# A minibinder against a bacterial TetR-type protein

The binder covers a mostly helical surface of the target, a bacterial HTH tetR-type domain-containing protein, where nonpolar side chains lie among polar and charged ones. Structures and effects here are all predictions, with no binding measurements behind them.

Target sequence: MAANESVTEPQRLTPKGRATRDRIVATAAQLMYDHGVAGTSLGDVQKAAGVGASQVYHYFEDKESLIRAVIAYRIHALLTTLGGLDSMEGLRAWRDLLVGTLGQRNCAGGCPVGSLVGELAEPFPECRADLADGFDQWETAIRVGLQAMYDRGDLRRKARPDRLATALLAAVEGGIMLAQVRRDPAPLETALDEVLDRIEDLRPRRAPARQ

Starting binder, 72 residues: MAFAQFSEEERRIAQALADRWAEAHGLPKPQLDVDDDDQAEDLLSFVAQEGPSPEDKAQAQRLLDKLRRLRR

Computed backbone of the complex, before any changes:
């Protein structure tokens, strides 16, 4: 489901006000990624975004409302980058992109969305709900691609796109987390390749030399 | 749709802008779909706000302004 845009009232802002709000949110997202949510104060965001203290409070009643906007921002940015998941070639390209991006950062930082779960899910029920909705949307994007493969006959009828999508998302998140902890991309490669190999095994067999 | 009305060169520039932005933010490189105006607008907005250079931000803003005019 789409994020609830009315919670923060961004649609009632002038274009300049919206641009300022977006800059505050993007700045907060980066600081929280680099230093954690607990390690980022509203004052830090104010200074880094180049805004006055009253400007931050103009848009955000408290830190939690800013955190929820950061979650929405990270989810939206992630979903906007997803594409081409409706073919085996696209899935493998996505795997290579994820591993390559991780390697360029020496496995630092983790998933911009997934890294928020550990810090926020227990103390902040509304943030947990937002993150759950975001992962549901992410899983749905994967499922839609696999379903398209299934519908056109690129996967055998026994394939379960819903189960494969869950497994693939878990492989992404678990693989990134383990790669981050170990400073080694191999867990992500292994986890992704096991699921993709399963999907490959579910493709129809070509029979030009068989039967 | 409006993004489909961009020239091939403009679409190639938009793709390159999106690629550099995604890399700078640790995100997978997006595949721009010529038939998805919402995606194009979102990515150009992200680049205009957080692109890795002033040149990328300015170029993304010009393309974003064009896209918005075509979507009216």
């Amino acid at each position: 489901m789409a994020a609830n845009e009315s919670v923060t009232e961004p649609q009632r802002l002038t274009p300049k006000g919206r641009a300022t709000r977006d800059r505050i949110v993007a700045t907060a997202a980066q600081l929280m990624y680099d230093h954690g949510v607990a390690g980022t104060s509203l004052g830090d965001v104010q200074k880094a975004a180049g805004v006055g203290a009253s400007q931050v409070y103009h848009y955000f009643e408290d830190k939690e409302s800013l955190i929820r906007a950061v979650i929405a921002y990270r989810i939206h940015a992630l979903l906007t980058t997803l594409g081409g998941l409706d073919s085996m070639e696209g899935l493998r390209a996505w795997r290579d992109l994820l591993v390559g991006t991780l390697g360029q950062r020496n496995c630092a930082g983790g998933c911009p969305v997934g890294s928020l779960v550990g810090e926020l899910a227990e103390p902040f029920p509304e943030c947990r709900a937002d993150l759950a909705d975001g992962f549901d949307q992410w899983e749905t994007a994967i499922r839609v691609g696999l379903q398209a493969m299934y519908d056109r006959g690129d996967l055998r009828r026994k394939a379960r796109p819903d189960r494969l999508a869950t497994a693939l998302l878990a492989a992404v998140e678990g693989g990134i987390m383990l790669a981050q902890v170990r400073r080694d991309p191999a867990p992500l490669e292994t986890a992704l390749d096991e699921v993709l190999d399963r999907i490959e095994d579910l493709r129809p067999r070509r029979a030009p030399a068989r039967q | 749709m409006a993004f489909a009305q961009f020239s091939e060169e403009e679409r190639r520039i938009a793709q390159a802008l999106a690629d550099r932005w995604a890399e700078a933010h640790g995100l997978p490189k997006p595949q721009l779909d010529v038939d998805d105006d919402d995606q194009a607008e979102d990515l150009l907005s992200f680049v205009a706000q957080e692109g890795p250079s002033p040149e990328d931000k300015a170029q993304a803003q010009r393309l974003l302004d064009k896209l918005r005019r075509l979507r009216r």

Every design mutates the incumbent, the best binder so far. Initially this is the starting sequence, which has no reliable placement on the target.

## The binder's first two helices

Design 1 combines Glu23Ile + Gln39Glu + Glu50Gln and is predicted to bind more weakly. It removes one charge in helix 1 and relocates another within helix 2. Neither binder docks convincingly, so contacts offer no explanation.

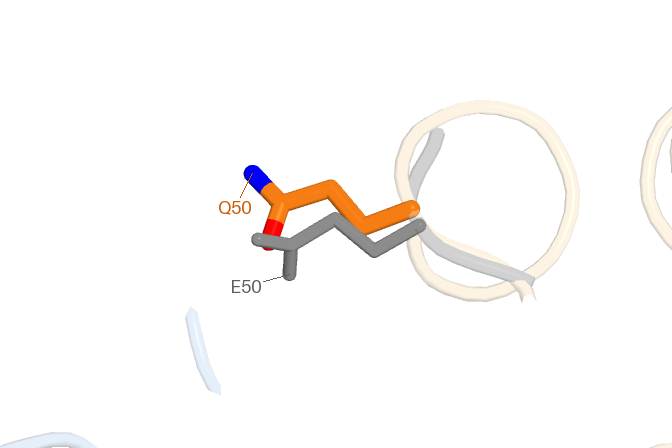
Glu50Gln, with the old binder overlaid on the new pose and no target residue near enough to draw; close-ups show old side chains in gray, new ones in orange and target residues in blue. Dashes in these pictures mark polar contacts in a single prediction; some don't hold up in repeat predictions, and the text doesn't count them.

Design 2, Trp21Leu, also gives weaker predicted binding. Helix 1 loses a broad aromatic ring, but the placement remains too uncertain to say what it touched. The starting sequence stays.

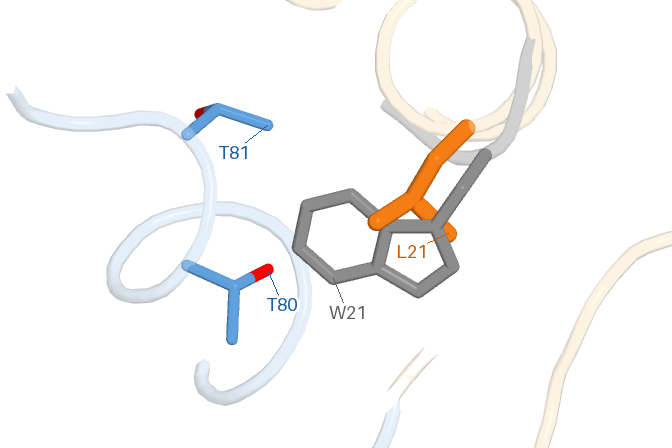
Trp21Leu near target Thr80 and Thr81, with the old binder overlaid on the new pose.

With His25Phe, design 3 is predicted to bind more tightly and becomes the incumbent. A credible pose emerges, with this helix 1 residue resting against target Pro112. Phenylalanine lacks histidine's polar nitrogens, which probably suits the nonpolar proline ring.

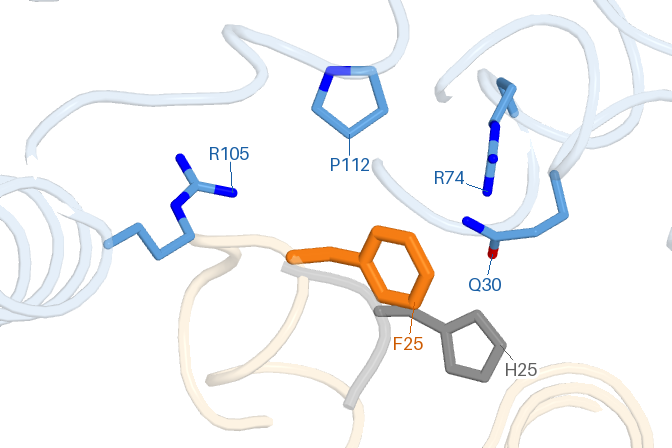
His25Phe with target Gln30, Arg74, Arg105 and Pro112.

Design 4 carries Asp42Ile and is predicted to bind much more weakly. In helix 2, the aspartate lies against target His76 and hydrogen-bonds to it. Isoleucine cannot make that bond, a likely reason the variant has no dependable pose.

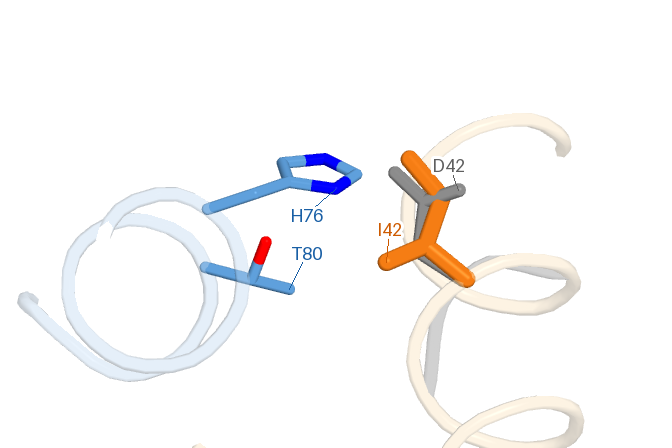
Asp42Ile near target His76 and Thr80, overlaid on the incumbent's pose.

## The binder's loop and its flanking helices

For design 5, Gly26Lys + Pro30Met + Phe46Tyr, predicted binding is far weaker. In the incumbent's loop, Gly26 grazes target Leu98, Thr101 and Arg105, and Pro30 grazes target Thr80 and Thr81. Phe46, in helix 2, sits against target Tyr73, His76, Ala77 and Thr80. The added charge, freer backbone or new hydroxyl could each explain why docking becomes uncertain.

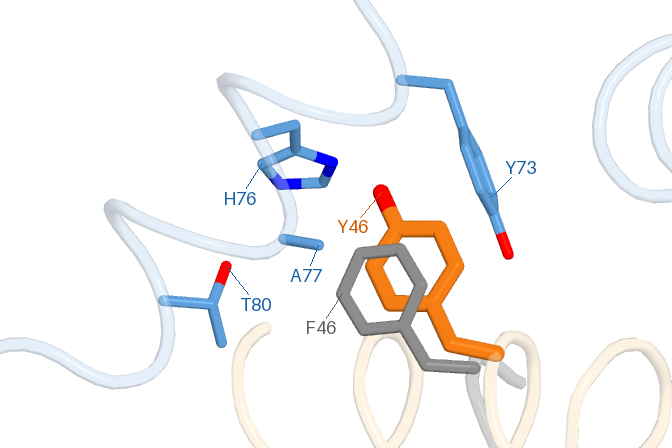
Phe46Tyr near target Tyr73, His76, Ala77 and Thr80, overlaid on the incumbent's pose.

Design 6, Trp21Phe + Glu23Leu, is likewise predicted to bind much more weakly. In helix 1, Trp21 covers target Ala77 and Thr81, while Glu23 brushes target Thr101 and Gln104. The variant has no reliable pose. A smaller ring may cover too little, though the lost glutamate could equally matter.

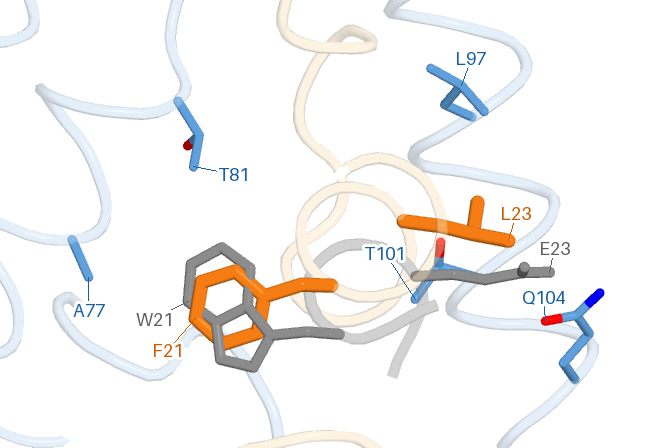
Trp21Phe + Glu23Leu with target Ala77, Thr81, Leu97, Thr101 and Gln104.

Design 7 pairs Gly26Leu + Leu43His, is predicted to bind far more tightly, and takes over as incumbent. Where glycine made only glancing contact, Leu26 nestles against target Leu98, Thr101, Leu102, Arg105 and Ile176, with a backbone hydrogen bond to target Trp94. In helix 2, His43 retains leucine's packing on target Thr80 and adds a hydrogen bond to target Thr81, on which binder Pro30 now also rests. Filling a greasy patch and pairing a hydroxyl are both plausible gains, but their shares cannot be separated.

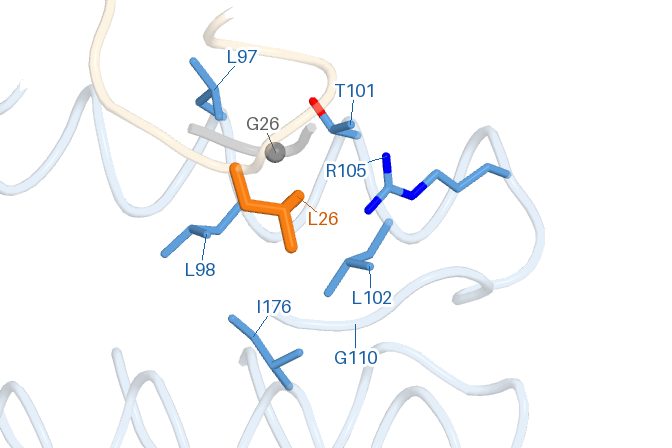
Gly26Leu with target Leu97, Leu98, Thr101, Leu102, Arg105, Gly110 and Ile176.

Lys29Met, design 8, is predicted to bind much more weakly. Both side chains reach from the loop to target Leu97, but binder Leu26 loses its backbone hydrogen bond to target Trp94. The mutation may shift the loop, so design 7 stands.

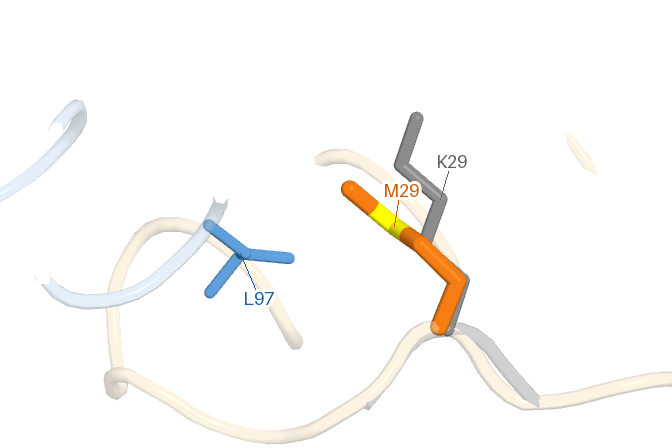
Lys29Met beside target Leu97.

## Helices 2 and 3 of the binder

Design 9 introduces Glu50Gly, and predicted binding is far weaker. The helix 2 glutamate lies against target Gln30 and Tyr73, hydrogen-bonds to that tyrosine and forms a salt bridge with target Arg74. Glycine offers none of this and tends to destabilize helices, which may explain the loss of a settled pose.

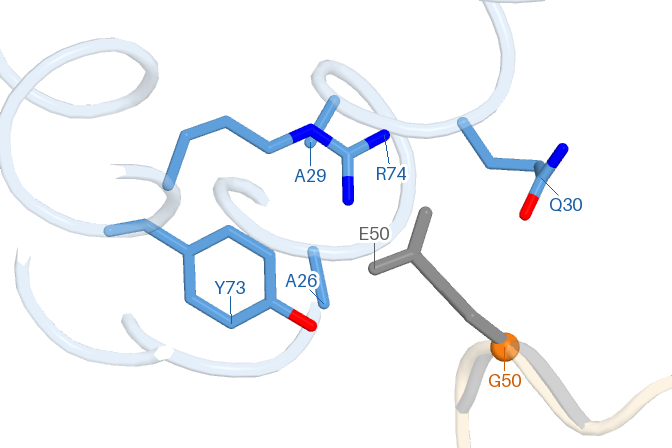
Glu50Gly near target Ala26, Ala29, Gln30, Tyr73 and Arg74, overlaid on the incumbent's pose.

Design 10, Lys57Arg, is predicted to bind more tightly and is the new incumbent. This helix 3 position stays positive and has no persistent target contact with either residue, so contacts do not explain the gain.

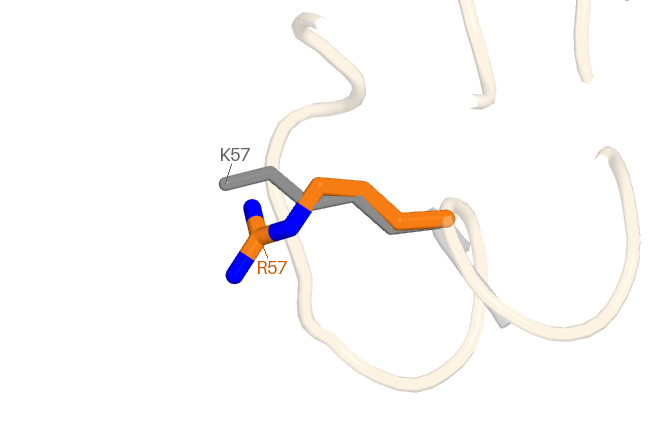
Lys57Arg, with no target residue near enough to draw.

With Glu50Arg, design 11 is predicted to bind much more weakly. No clear pose survives. Arginine would put positive charge beside target Arg74, in place of the salt bridge and the hydrogen bond to target Tyr73. Together with the glycine result, this suggests the site needs the carboxylate.

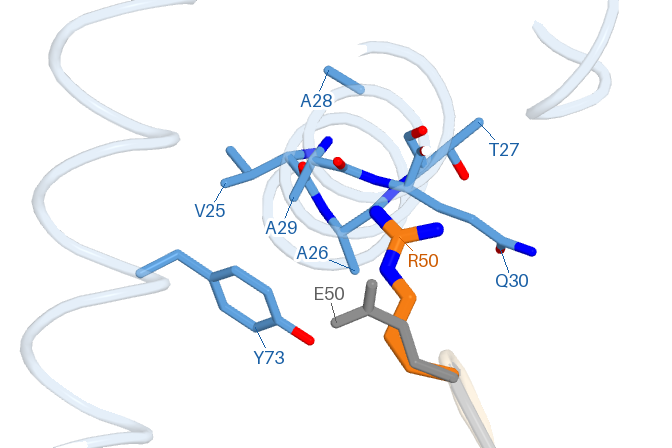
Glu50Arg near target Ala26, Gln30, Tyr73 and their neighbors, overlaid on the incumbent's pose.

## Around the target's Thr81, Leu97 and Thr101

Design 12, Ala22Val + Lys29Ala, gives far weaker predicted binding. Ala22 in helix 1 only skims target Thr81, as Lys29 now does target Leu97. The variant cannot be placed reliably. Valine's branching may strain the helix, or the loop may miss its long side chain.

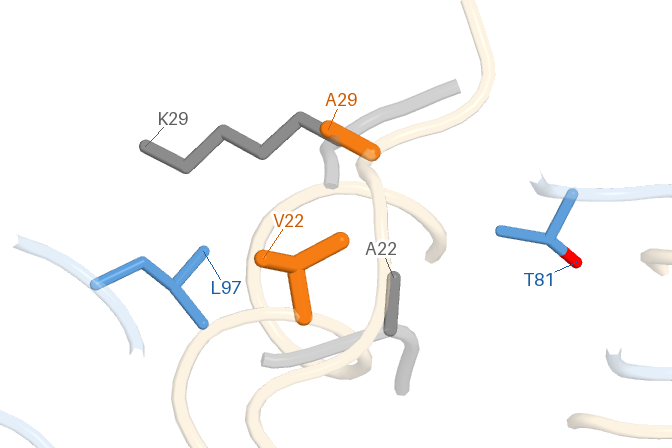
Ala22Val + Lys29Ala near target Thr81 and Leu97, overlaid on the incumbent's pose.

Design 13 applies Lys29Met to the Arg57 incumbent and is predicted to bind much more weakly. Methionine packs more fully against target Leu97 than lysine does, so this contact does not account for the loss.

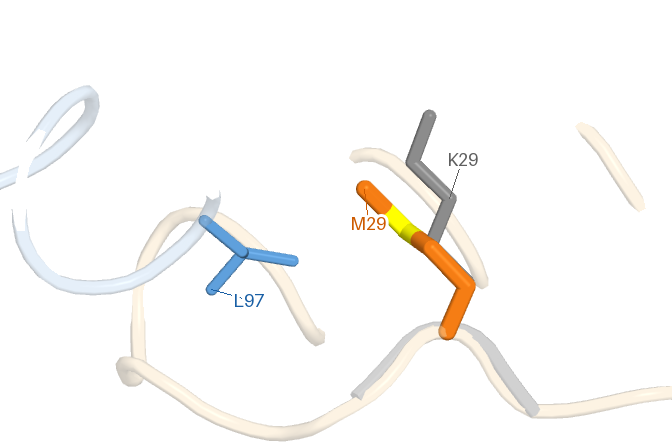
Lys29Met next to target Leu97.

In design 14, Lys29Met + Ala48Val + Pro52Ala, predicted binding is again far weaker. Met29 meets target Leu97, while position 48 in helix 2 and position 52 in the following loop have no lasting target contact before or after. Binder Glu50 stops packing against target Gln30, perhaps reflecting a shifted helix.

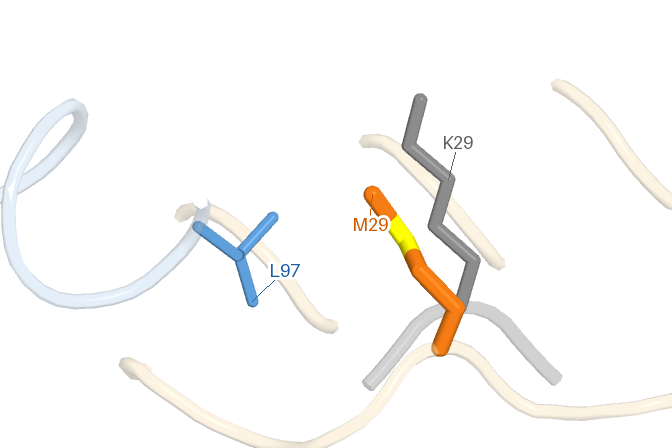
Lys29Met of design 14 with target Leu97.

Glu23Asp, design 15, is predicted to bind much more weakly. The helix 1 glutamate now rests on target Thr101. Aspartate keeps the charge but is shorter and less suited to helices, either of which might explain the uncertain docking.

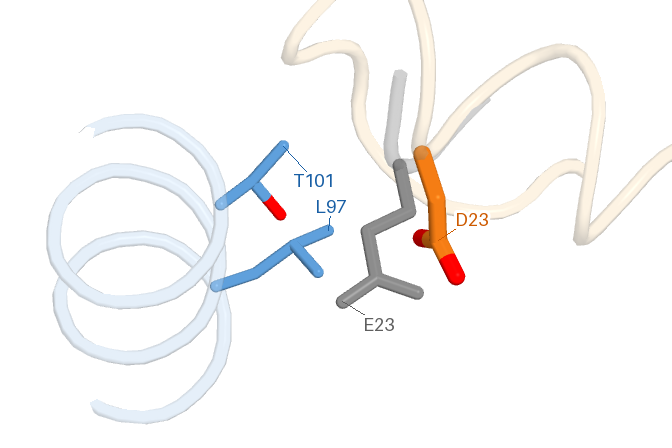
Glu23Asp with target Leu97 and Thr101.

Design 16 joins Lys29Met + Ala48Val and has far weaker predicted binding. Lysine's light contact with target Leu97 and the absence of steady contact at position 48 do little to explain why no firm pose remains. Design 10 is still the incumbent.

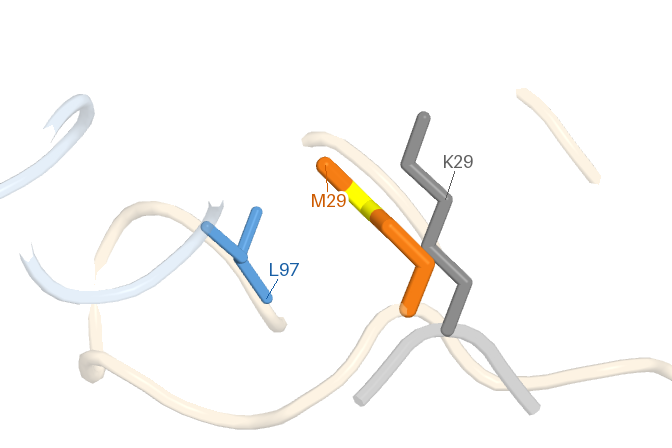
Lys29Met of design 16 near target Leu97.

Design 17, Lys29Met + Gln31Glu + Ala48Val, is predicted to bind more tightly and replaces the incumbent. Met29 lies on target Thr81, whereas lysine brushed target Leu97. Binder Pro28 gains a backbone-to-backbone hydrogen bond with target Gly83, binder Pro30 packs against that glycine, and binder His43 hydrogen-bonds to the backbone of target Thr80. In exchange, binder Leu26 and Phe46 stop packing on target Arg105 and Thr80, respectively.

Only Gln31Glu, in the loop, separates this design from design 16, so it makes the difference in this background. Like position 48, position 31 has no steady target contact before or after; the new charge may help by reshaping the loop.

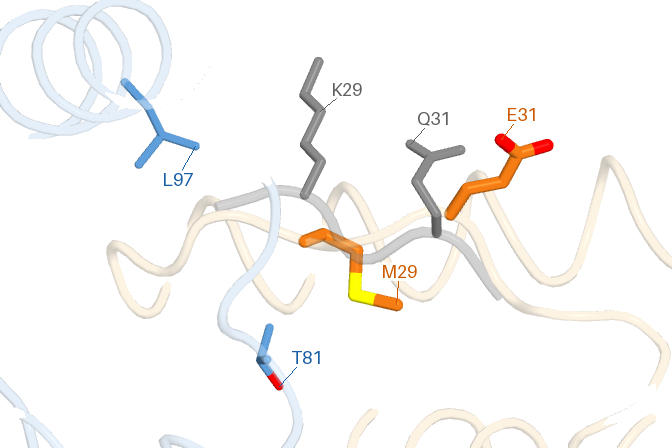
Lys29Met + Gln31Glu with target Thr81 and Leu97.

For design 18, Leu26Phe + Pro30Ser, predicted binding is much weaker. Phe26 keeps leucine's packing on target Leu98, Thr101 and Leu102 and reaches target Arg105, but the backbone hydrogen bond to target Trp94 disappears. Ser30 trades proline's packing on target Thr81 and Gly83 for a hydrogen bond to the Thr81 backbone. Either extra bulk or lost rigidity could unsettle the loop.

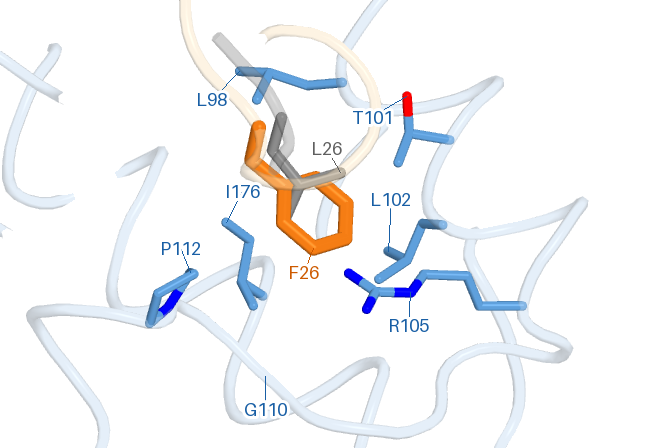
Leu26Phe with target Leu98, Thr101, Leu102, Arg105, Gly110, Pro112 and Ile176.

## The whole interface

Design 17 is the best overall, with a confidently modelled interface and far tighter predicted binding than the start. It carries His25Phe + Gly26Leu + Lys29Met + Gln31Glu + Leu43His + Ala48Val + Lys57Arg.

Final binder: MAFAQFSEEERRIAQALADRWAEAFLLPMPELDVDDDDQAEDHLSFVVQEGPSPEDRAQAQRLLDKLRRLRR

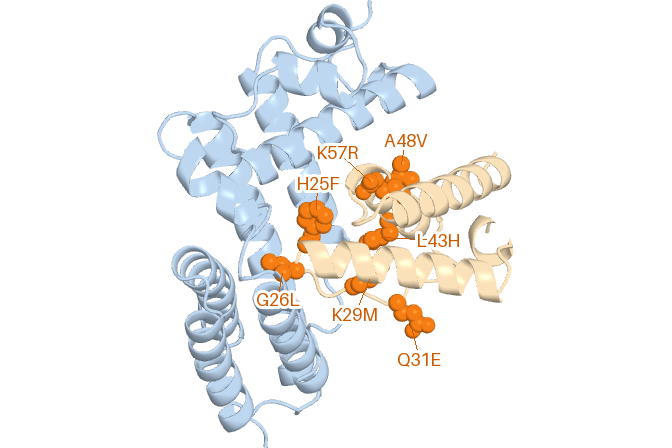
The final complex, with the target pale blue, the binder pale orange and mutated side chains as orange spheres.

The predictions favor nonpolar side chains along the binder's helix 1 and loop: Trp21 on target Ala77 and Thr81, Phe25 on target Pro112, and Leu26 on target Leu98, Thr101 and Leu102. The loop also offers backbone hydrogen bonds to target Trp94 and Gly83, while binder Leu27 and Pro28 pack on target Leu78 and Leu82, respectively, and binder Pro30 on target Thr81 and Gly83.

On helix 2, they favor matched polar partners around the aromatic Phe46: Asp42 for target His76, His43 for target Thr80 and Thr81, and Glu50 for target Tyr73 and Arg74. The preferences for binder Leu26, Pro30, His43 and Phe46 rest on combined mutations.

The predictions argue against removing the binder's carboxylates at 42 or 50, shortening Glu23 or shrinking Trp21. They support Met29 only alongside Glu31 and Val48, since extra nonpolar contact at that position is not enough by itself.